Client: What is the target, and where is its binding site?

Consultant: It is a VOC family protein from Actinomycetes, possibly a single domain. The site is largely hydrophobic and spans helices, strands and loops. Every structure and binding effect here comes from computation, with nothing measured experimentally.

Client: This is the target sequence: MHAGQPPEFLSQFDDTPQHLPQMTATLDRTVGGFPPSFDHDSQHPVPEEAPMPETIEKLTVFDLARPATNQLAQGFFQWCVVAPDLHAKCAELEKVYGPAGFWILENAPLLATTLRGEPIDLRVDMALGYIGDVNIEVISPRPEGDPNLYTEFLDERPAGGFHHLGFQVYDFDAAAADLAAVFGPVEQAGDFSTGGSRFAYFDSRPLTGIYTEILWFDNGTIANMASLRAGNPPSVQGDRP

The starting minibinder, our first baseline, is: MTEEERRRVAAAFRELVADIPRLREARPQIAQYFEEKGGELSPDAQLFILGQLAIIRELERGFDAQ

A model of the two together, with the target as the first chain:
Amino acid sequence: MHAGQPPEFLSQFDDTPQHLPQMTATLDRTVGGFPPSFDHDSQHPVPEEAPMPETIEKLTVFDLARPATNQLAQGFFQWCVVAPDLHAKCAELEKVYGPAGFWILENAPLLATTLRGEPIDLRVDMALGYIGDVNIEVISPRPEGDPNLYTEFLDERPAGGFHHLGFQVYDFDAAAADLAAVFGPVEQAGDFSTGGSRFAYFDSRPLTGIYTEILWFDNGTIANMASLRAGNPPSVQGDRP
Amino acid sequence: MTEEERRRVAAAFRELVADIPRLREARPQIAQYFEEKGGELSPDAQLFILGQLAIIRELERGFDAQ
């Protein structure tokens, strides 16, 4: 055991075994469309380090987030801010973090959506961008949709704010079952795009202060995210009916 | 997970939660949850939650700097 495991030990996540690419390294040769491995290490600089050898002397956030053998631990993909004014919030974020190359999806293609098991008409505007290898999302719920997690959030916090972390998973149903055992039943779920990409939200607020989202991407979504990260936002998506 | 590893993880939960401003009011309840129920979480679930907390801390620091 490391003597001197004070709070700074965690805040020093530069003890550098690795960047969060380990969260997705074993992605999905068994489910079509799951994203490629992050063994390309093009992500944020990893605090130095020894990889997780059997002789572990320190824990870093990257060690703590890295999957040992489970379905929960996939790549940290995304963080999301919910806001009443999509464009204003995007500008705010770029002022802090630099250009994100936001791809704007008005009336985004969220389909087959549920809130706490009940079908809803989930209508949002969405912006997706990248700061380095981290996907940044802004969501603004549209007034013509049904009540949903984002409207509940804005009812409580009208200025908006940090809403969730999103994690790509290799086995969506298994990950959902594991998270349900920890955080309780799925709160909001649906499909993204016509290609069958899936998402689900879990109420992790009692433990983390925010929601947790898992995502499974089909090949079309994977390609769109790669283009976006490379600075080439996809050209067009159709509006929903 | 060894007993030493479990103890180290529980300490990490306590320290991280104390260092996240948005959790300031909820710290006692969250700490109590991990003390009472943390052992019922699988090792991988514990590590997943710790990783999330560390990510939240870093992001919240950047966001609050606006």

Binder S42 sits in a loop, without lasting target contact. What is your best estimate of whether S42P strengthens, weakens or preserves binding?

Consultant: Preserves it, by this estimate. The pose moves, but proline makes no lasting contact either, and the loop seems to tolerate its rigidity. The baseline stays.

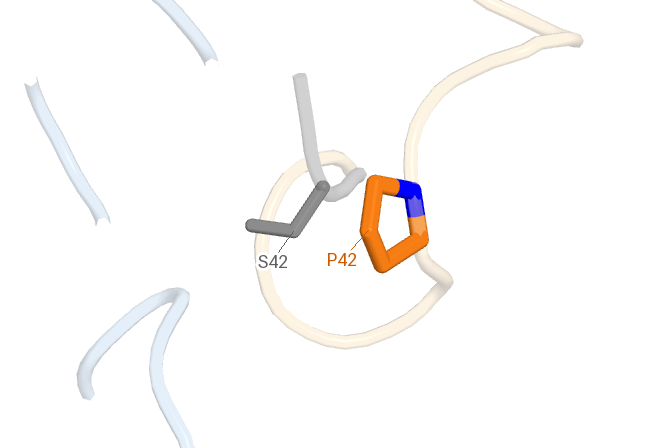
S42P with no target residue nearby; close-ups show old side chains in gray, new ones in orange and target residues in blue. Throughout, dashed lines are the polar contacts of just the one model drawn; the text follows the consensus of the predictions, so the two can differ.

Client: Binder I56, in helix 3, rests against target L165, T208 and I210. Predict the outcome of I56L on complex formation.

Consultant: Complex formation is predicted to be disfavoured, and no reliable pose emerges. Leucine is equally hydrophobic but branches farther from the backbone, so shape probably matters here. We keep isoleucine.

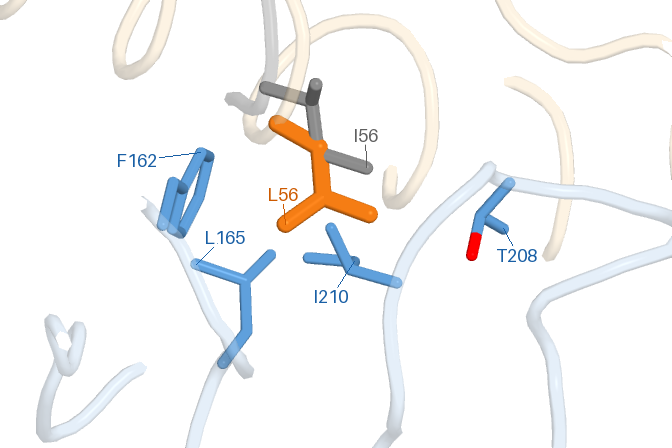
I56L overlaid on the earlier pose, with target F162, L165, T208 and I210.

Client: Binder loop residue F63 touches target L93, and its backbone hydrogen-bonds to Y97. What does F63K do to the strength of the complex?

Consultant: Weakens it in the prediction, leaving the binder's placement uncertain. Lysine could offer the same backbone bond, so the likelier problem is trading an aromatic ring for a charge beside hydrophobic surface. F63 stays.

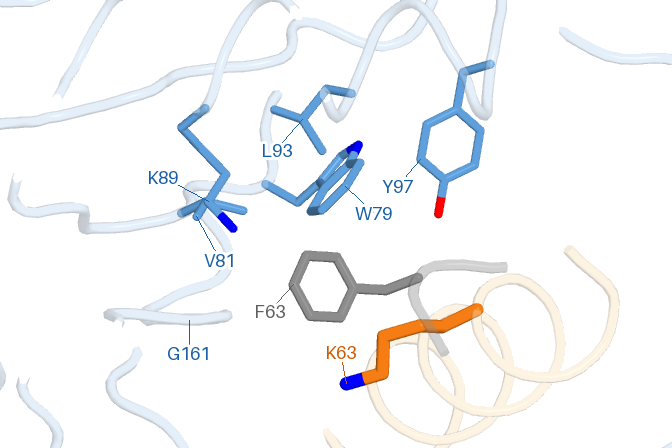
F63K overlaid on the earlier pose, with target residues including W79, L93 and Y97.

Client: Binder E35, in helix 2, has no consistent target partner. Does E35D enhance binding?

Consultant: Yes, it enhances predicted binding and becomes the baseline. The shorter aspartate has no partner either; the pose adjusts, and binder L50 loses its contact with target L64. These contacts don't explain the gain.

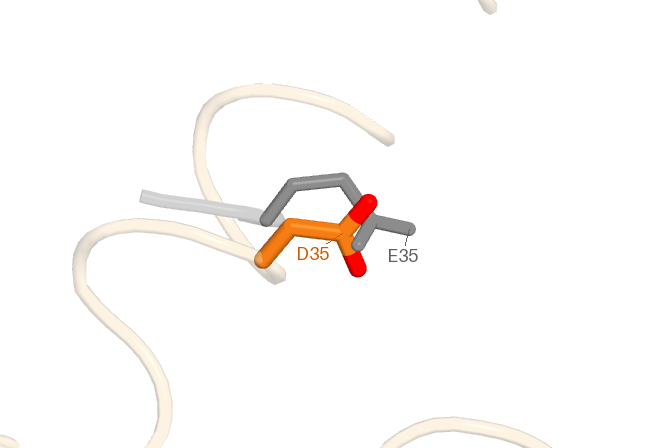
E35D, with no target residue close enough to draw.

Client: Binder loop residue G62 only grazes target Y97. Does G62E make the binder stick better?

Consultant: No, it makes predicted binding worse. Glutamate reaches target V61, but the binder shifts and its L41 leaves target V182. Perhaps the loop needs glycine's flexibility, or the charge sits poorly against valine. We keep glycine.

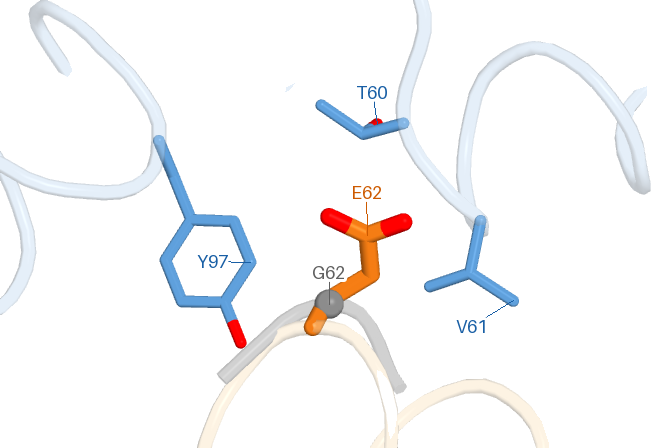
G62E with the old binder overlaid on the new pose, near target T60, V61 and Y97.

Client: Binder R22, in helix 2, lies against target F162 and near the like-charged R157. Would you estimate that R22E strengthens, weakens or preserves binding?

Consultant: Weakens it greatly, by this estimate, with no dependable pose. An opposite charge beside R157 looks attractive, but arginine's long side chain lying against the F162 ring may matter more. R22 stays.

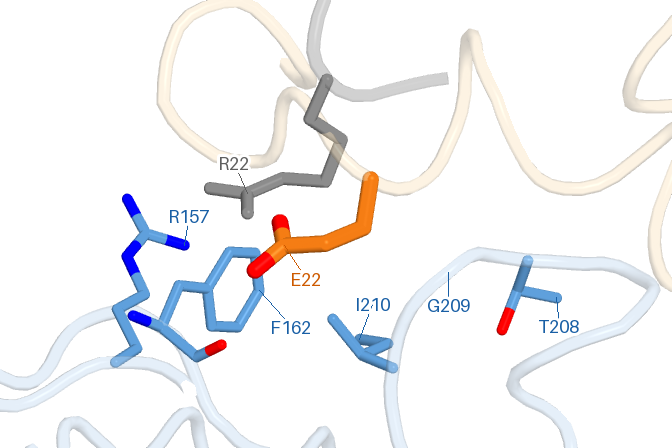
R22E overlaid on the earlier pose, with target residues including R157 and F162.

Client: Binder R8, in helix 1, has no stable contact, while I30, in helix 2, touches target L207. Predict the outcome of R8K with I30V.

Consultant: Complex formation is predicted to be disfavoured, so neither is kept. K8 makes no stable contact, and V30 merely brushes target P206 and L207. As the pose shifts, binder A54 meets target V61 and binder L59 gains a backbone hydrogen bond to Y97, but binder I55 loses target F167. Valine may cover L207 too thinly, though the mutations aren't separated.

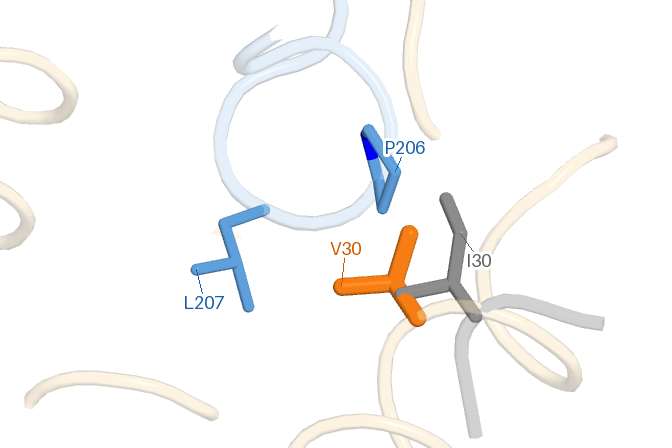
I30V beside target P206 and L207.

Client: Binder I55, in helix 3, nestles against target F76, L165 and F167. What does I55F do to the complex?

Consultant: Weakens it sharply in the prediction, and no trustworthy pose remains. A rigid ring probably fits badly where compact, branched isoleucine sits, however aromatic the neighbours. The baseline holds.

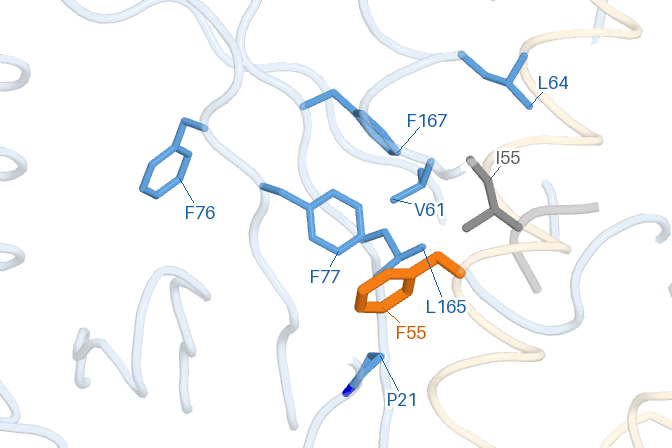
I55F among target residues including F76, L165 and F167.

Client: Binder Q46, also in helix 3, has no persistent contact. Does Q46L enhance binding?

Consultant: Yes, it greatly enhances predicted binding, and joins E35D in the baseline. L46 has no persistent contact itself, but the binder resettles: its Y33 gains target P206 and its A45 gains V182. Meanwhile binder L41, I56 and F63 lose target V182, T208 and W79, respectively. Leucine may stabilize the helix or its packing, though the contacts can't establish that.

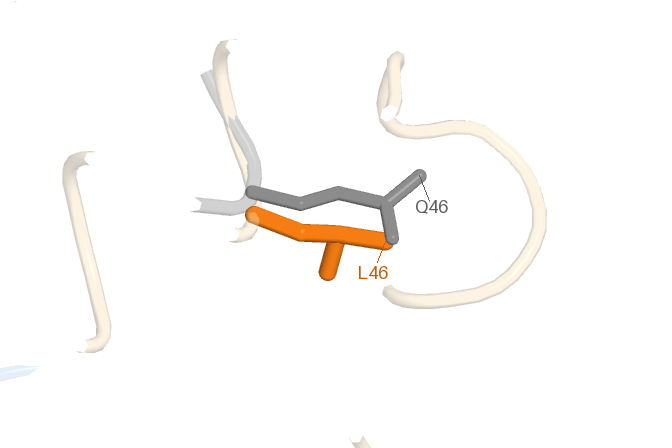
Q46L, with no target residue within drawing range.

Client: Binder R22 touches target F162, and binder I55 touches F76 and L165. Does R22N with I55M make the binder stick better?

Consultant: No, predicted binding is much worse, with no credible pose, so both are dropped. Asparagine, like glutamate, lacks arginine's reach and positive charge; methionine, like phenylalanine, lacks isoleucine's compact branching. Either or both could be responsible.

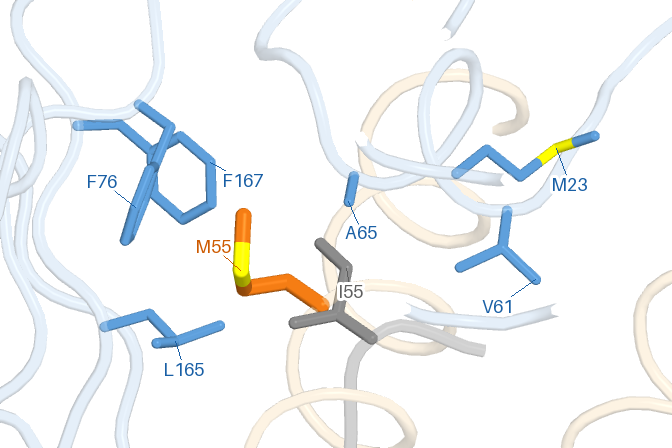
I55M among target residues including F76, L165 and F167.

Client: Neither binder A31, in helix 2, nor L47, in helix 3, has a regular target contact. What is your estimate for A31N with L47Y?

Consultant: The pair strengthens binding, by this estimate, and both enter the baseline. The pose shifts; N31 has no regular partner, while Y47 skims target loop residues A65 and R66. Tyrosine's ring and hydroxyl may suit that partly polar edge, but the contact is faint and neither mutation can take the credit alone.

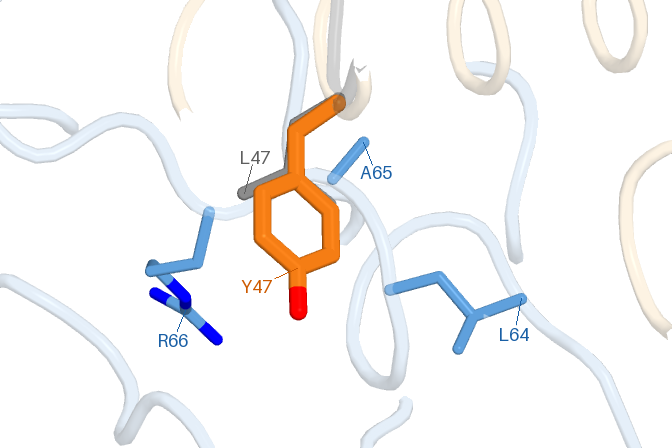
L47Y with the old binder overlaid on the new pose, near target L64, A65 and R66.

Client: In helix 3, binder F48 sits against target F167, L179, F183 and T212, while binder E58 grazes M23 and T24. Predict the outcome of F48L with E58R.

Consultant: Complex formation is predicted to be strongly disfavoured, and the baseline stands. In the altered pose, L48 touches target L72 and F167 but loses the other partners. R58 finds no lasting contact, though binder Q52 gains target T208. Leucine probably underfills the ring's pocket, but E58R may contribute.

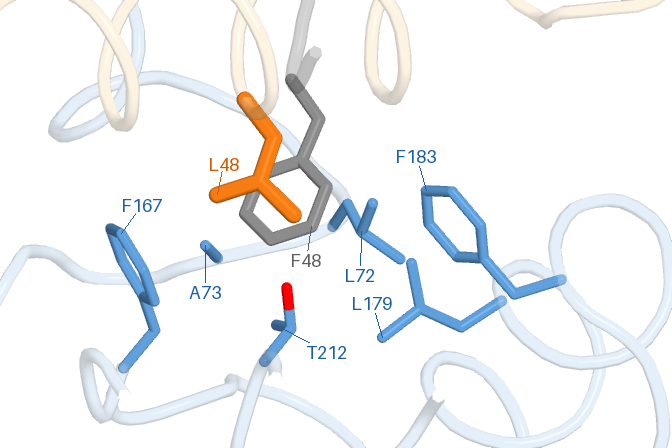
F48L among target residues including L72, F167, L179, F183 and T212.

Client: Beside F48 and its pocket, binder I49 touches target F183 and L207. What does F48D with I49L do to the complex?

Consultant: Weakens it severely in the prediction, so neither stays. The pose changes, and D48 abandons the pocket to touch target L72 and hydrogen-bond to its backbone. L49 keeps L207 but loses F183, and binder A45 loses target V182. Both replacements for F48 give up its broad hydrophobic packing, a plausible common cause, although neither comes alone.

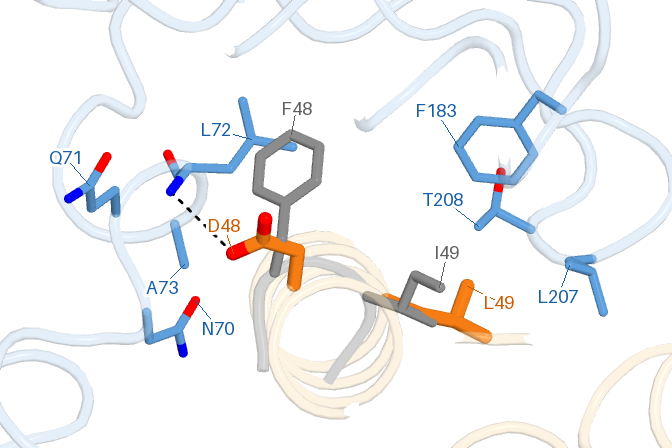
F48D and I49L with target residues including L72, F183 and L207.

Client: Binder D44, in helix 3, has no sustained contact in the current baseline. Does D44N enhance binding?

Consultant: No, predicted binding is essentially unaltered. The pose moves, and asparagine has no sustained contact either, suggesting the charge matters little here. We retain D44.

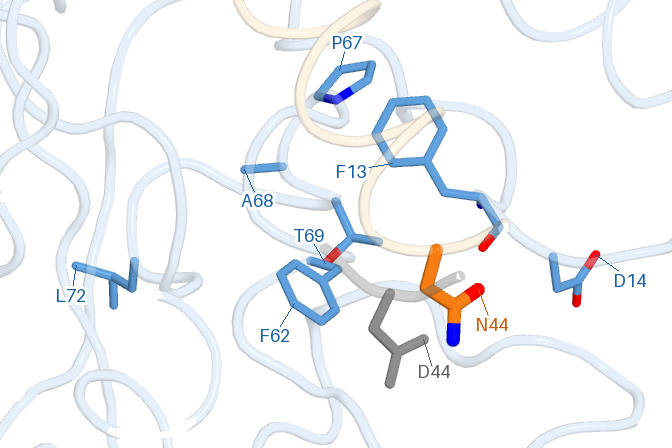
D44N near target residues including P67, A68, T69 and L72.

Client: Binder F34, in helix 2, leans on target L207. Does F34V make the binder stick better?

Consultant: No, it makes predicted binding far worse, so F34 stays. Valine no longer holds L207, and the pose shifts. Binder F13 also loses L207, binder Y33 loses P206, and binder R22 loses a hydrogen bond to the target's F162 backbone. The large ring probably supports a whole cluster around this target loop.

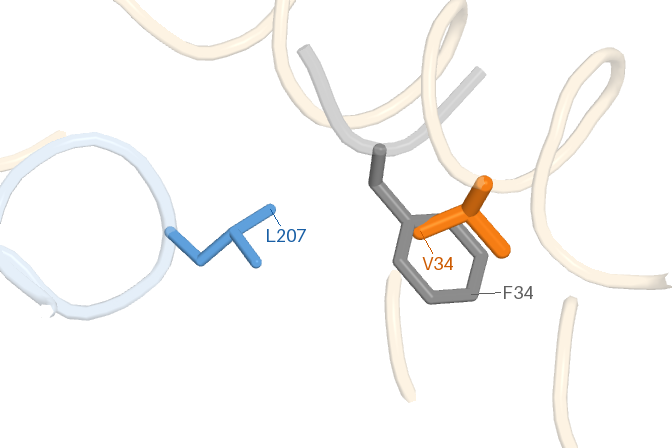
F34V beside target L207.

Client: Which design is best overall?

Consultant: The mutant carrying A31N, E35D, Q46L and L47Y. It is predicted to bind far better than the start, with a confidently modelled interface. Its sequence is: MTEEERRRVAAAFRELVADIPRLREARPQINQYFDEKGGELSPDALYFILGQLAIIRELERGFDAQ

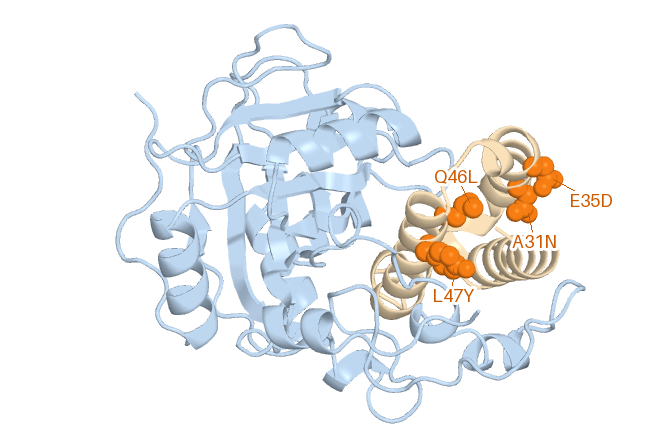
The final complex, target pale blue and binder pale orange, with side chains that differ from the start as orange spheres.

Client: What does this target want from a binder?

Consultant: The predictions favour closely fitted hydrophobic side chains along binder helix 3: aromatic F48 against target F167, L179 and F183, branched I55 against F76 and L165, and I56 against F162 and I210. Binder I49, L53 and L59 extend that face, while Q52 supplies a hydrogen bond to target T212.

They also favour surrounding target L207 with binder F13, I30, Y33 and F34, and keeping R22's long, positive side chain against target F162. The predicted gains come from positions with little or no direct contact, so the periphery is worth exploring. Avoid shrinking the aromatic anchors, reshaping the isoleucines, or introducing charge at binder positions 48, 62 and 63.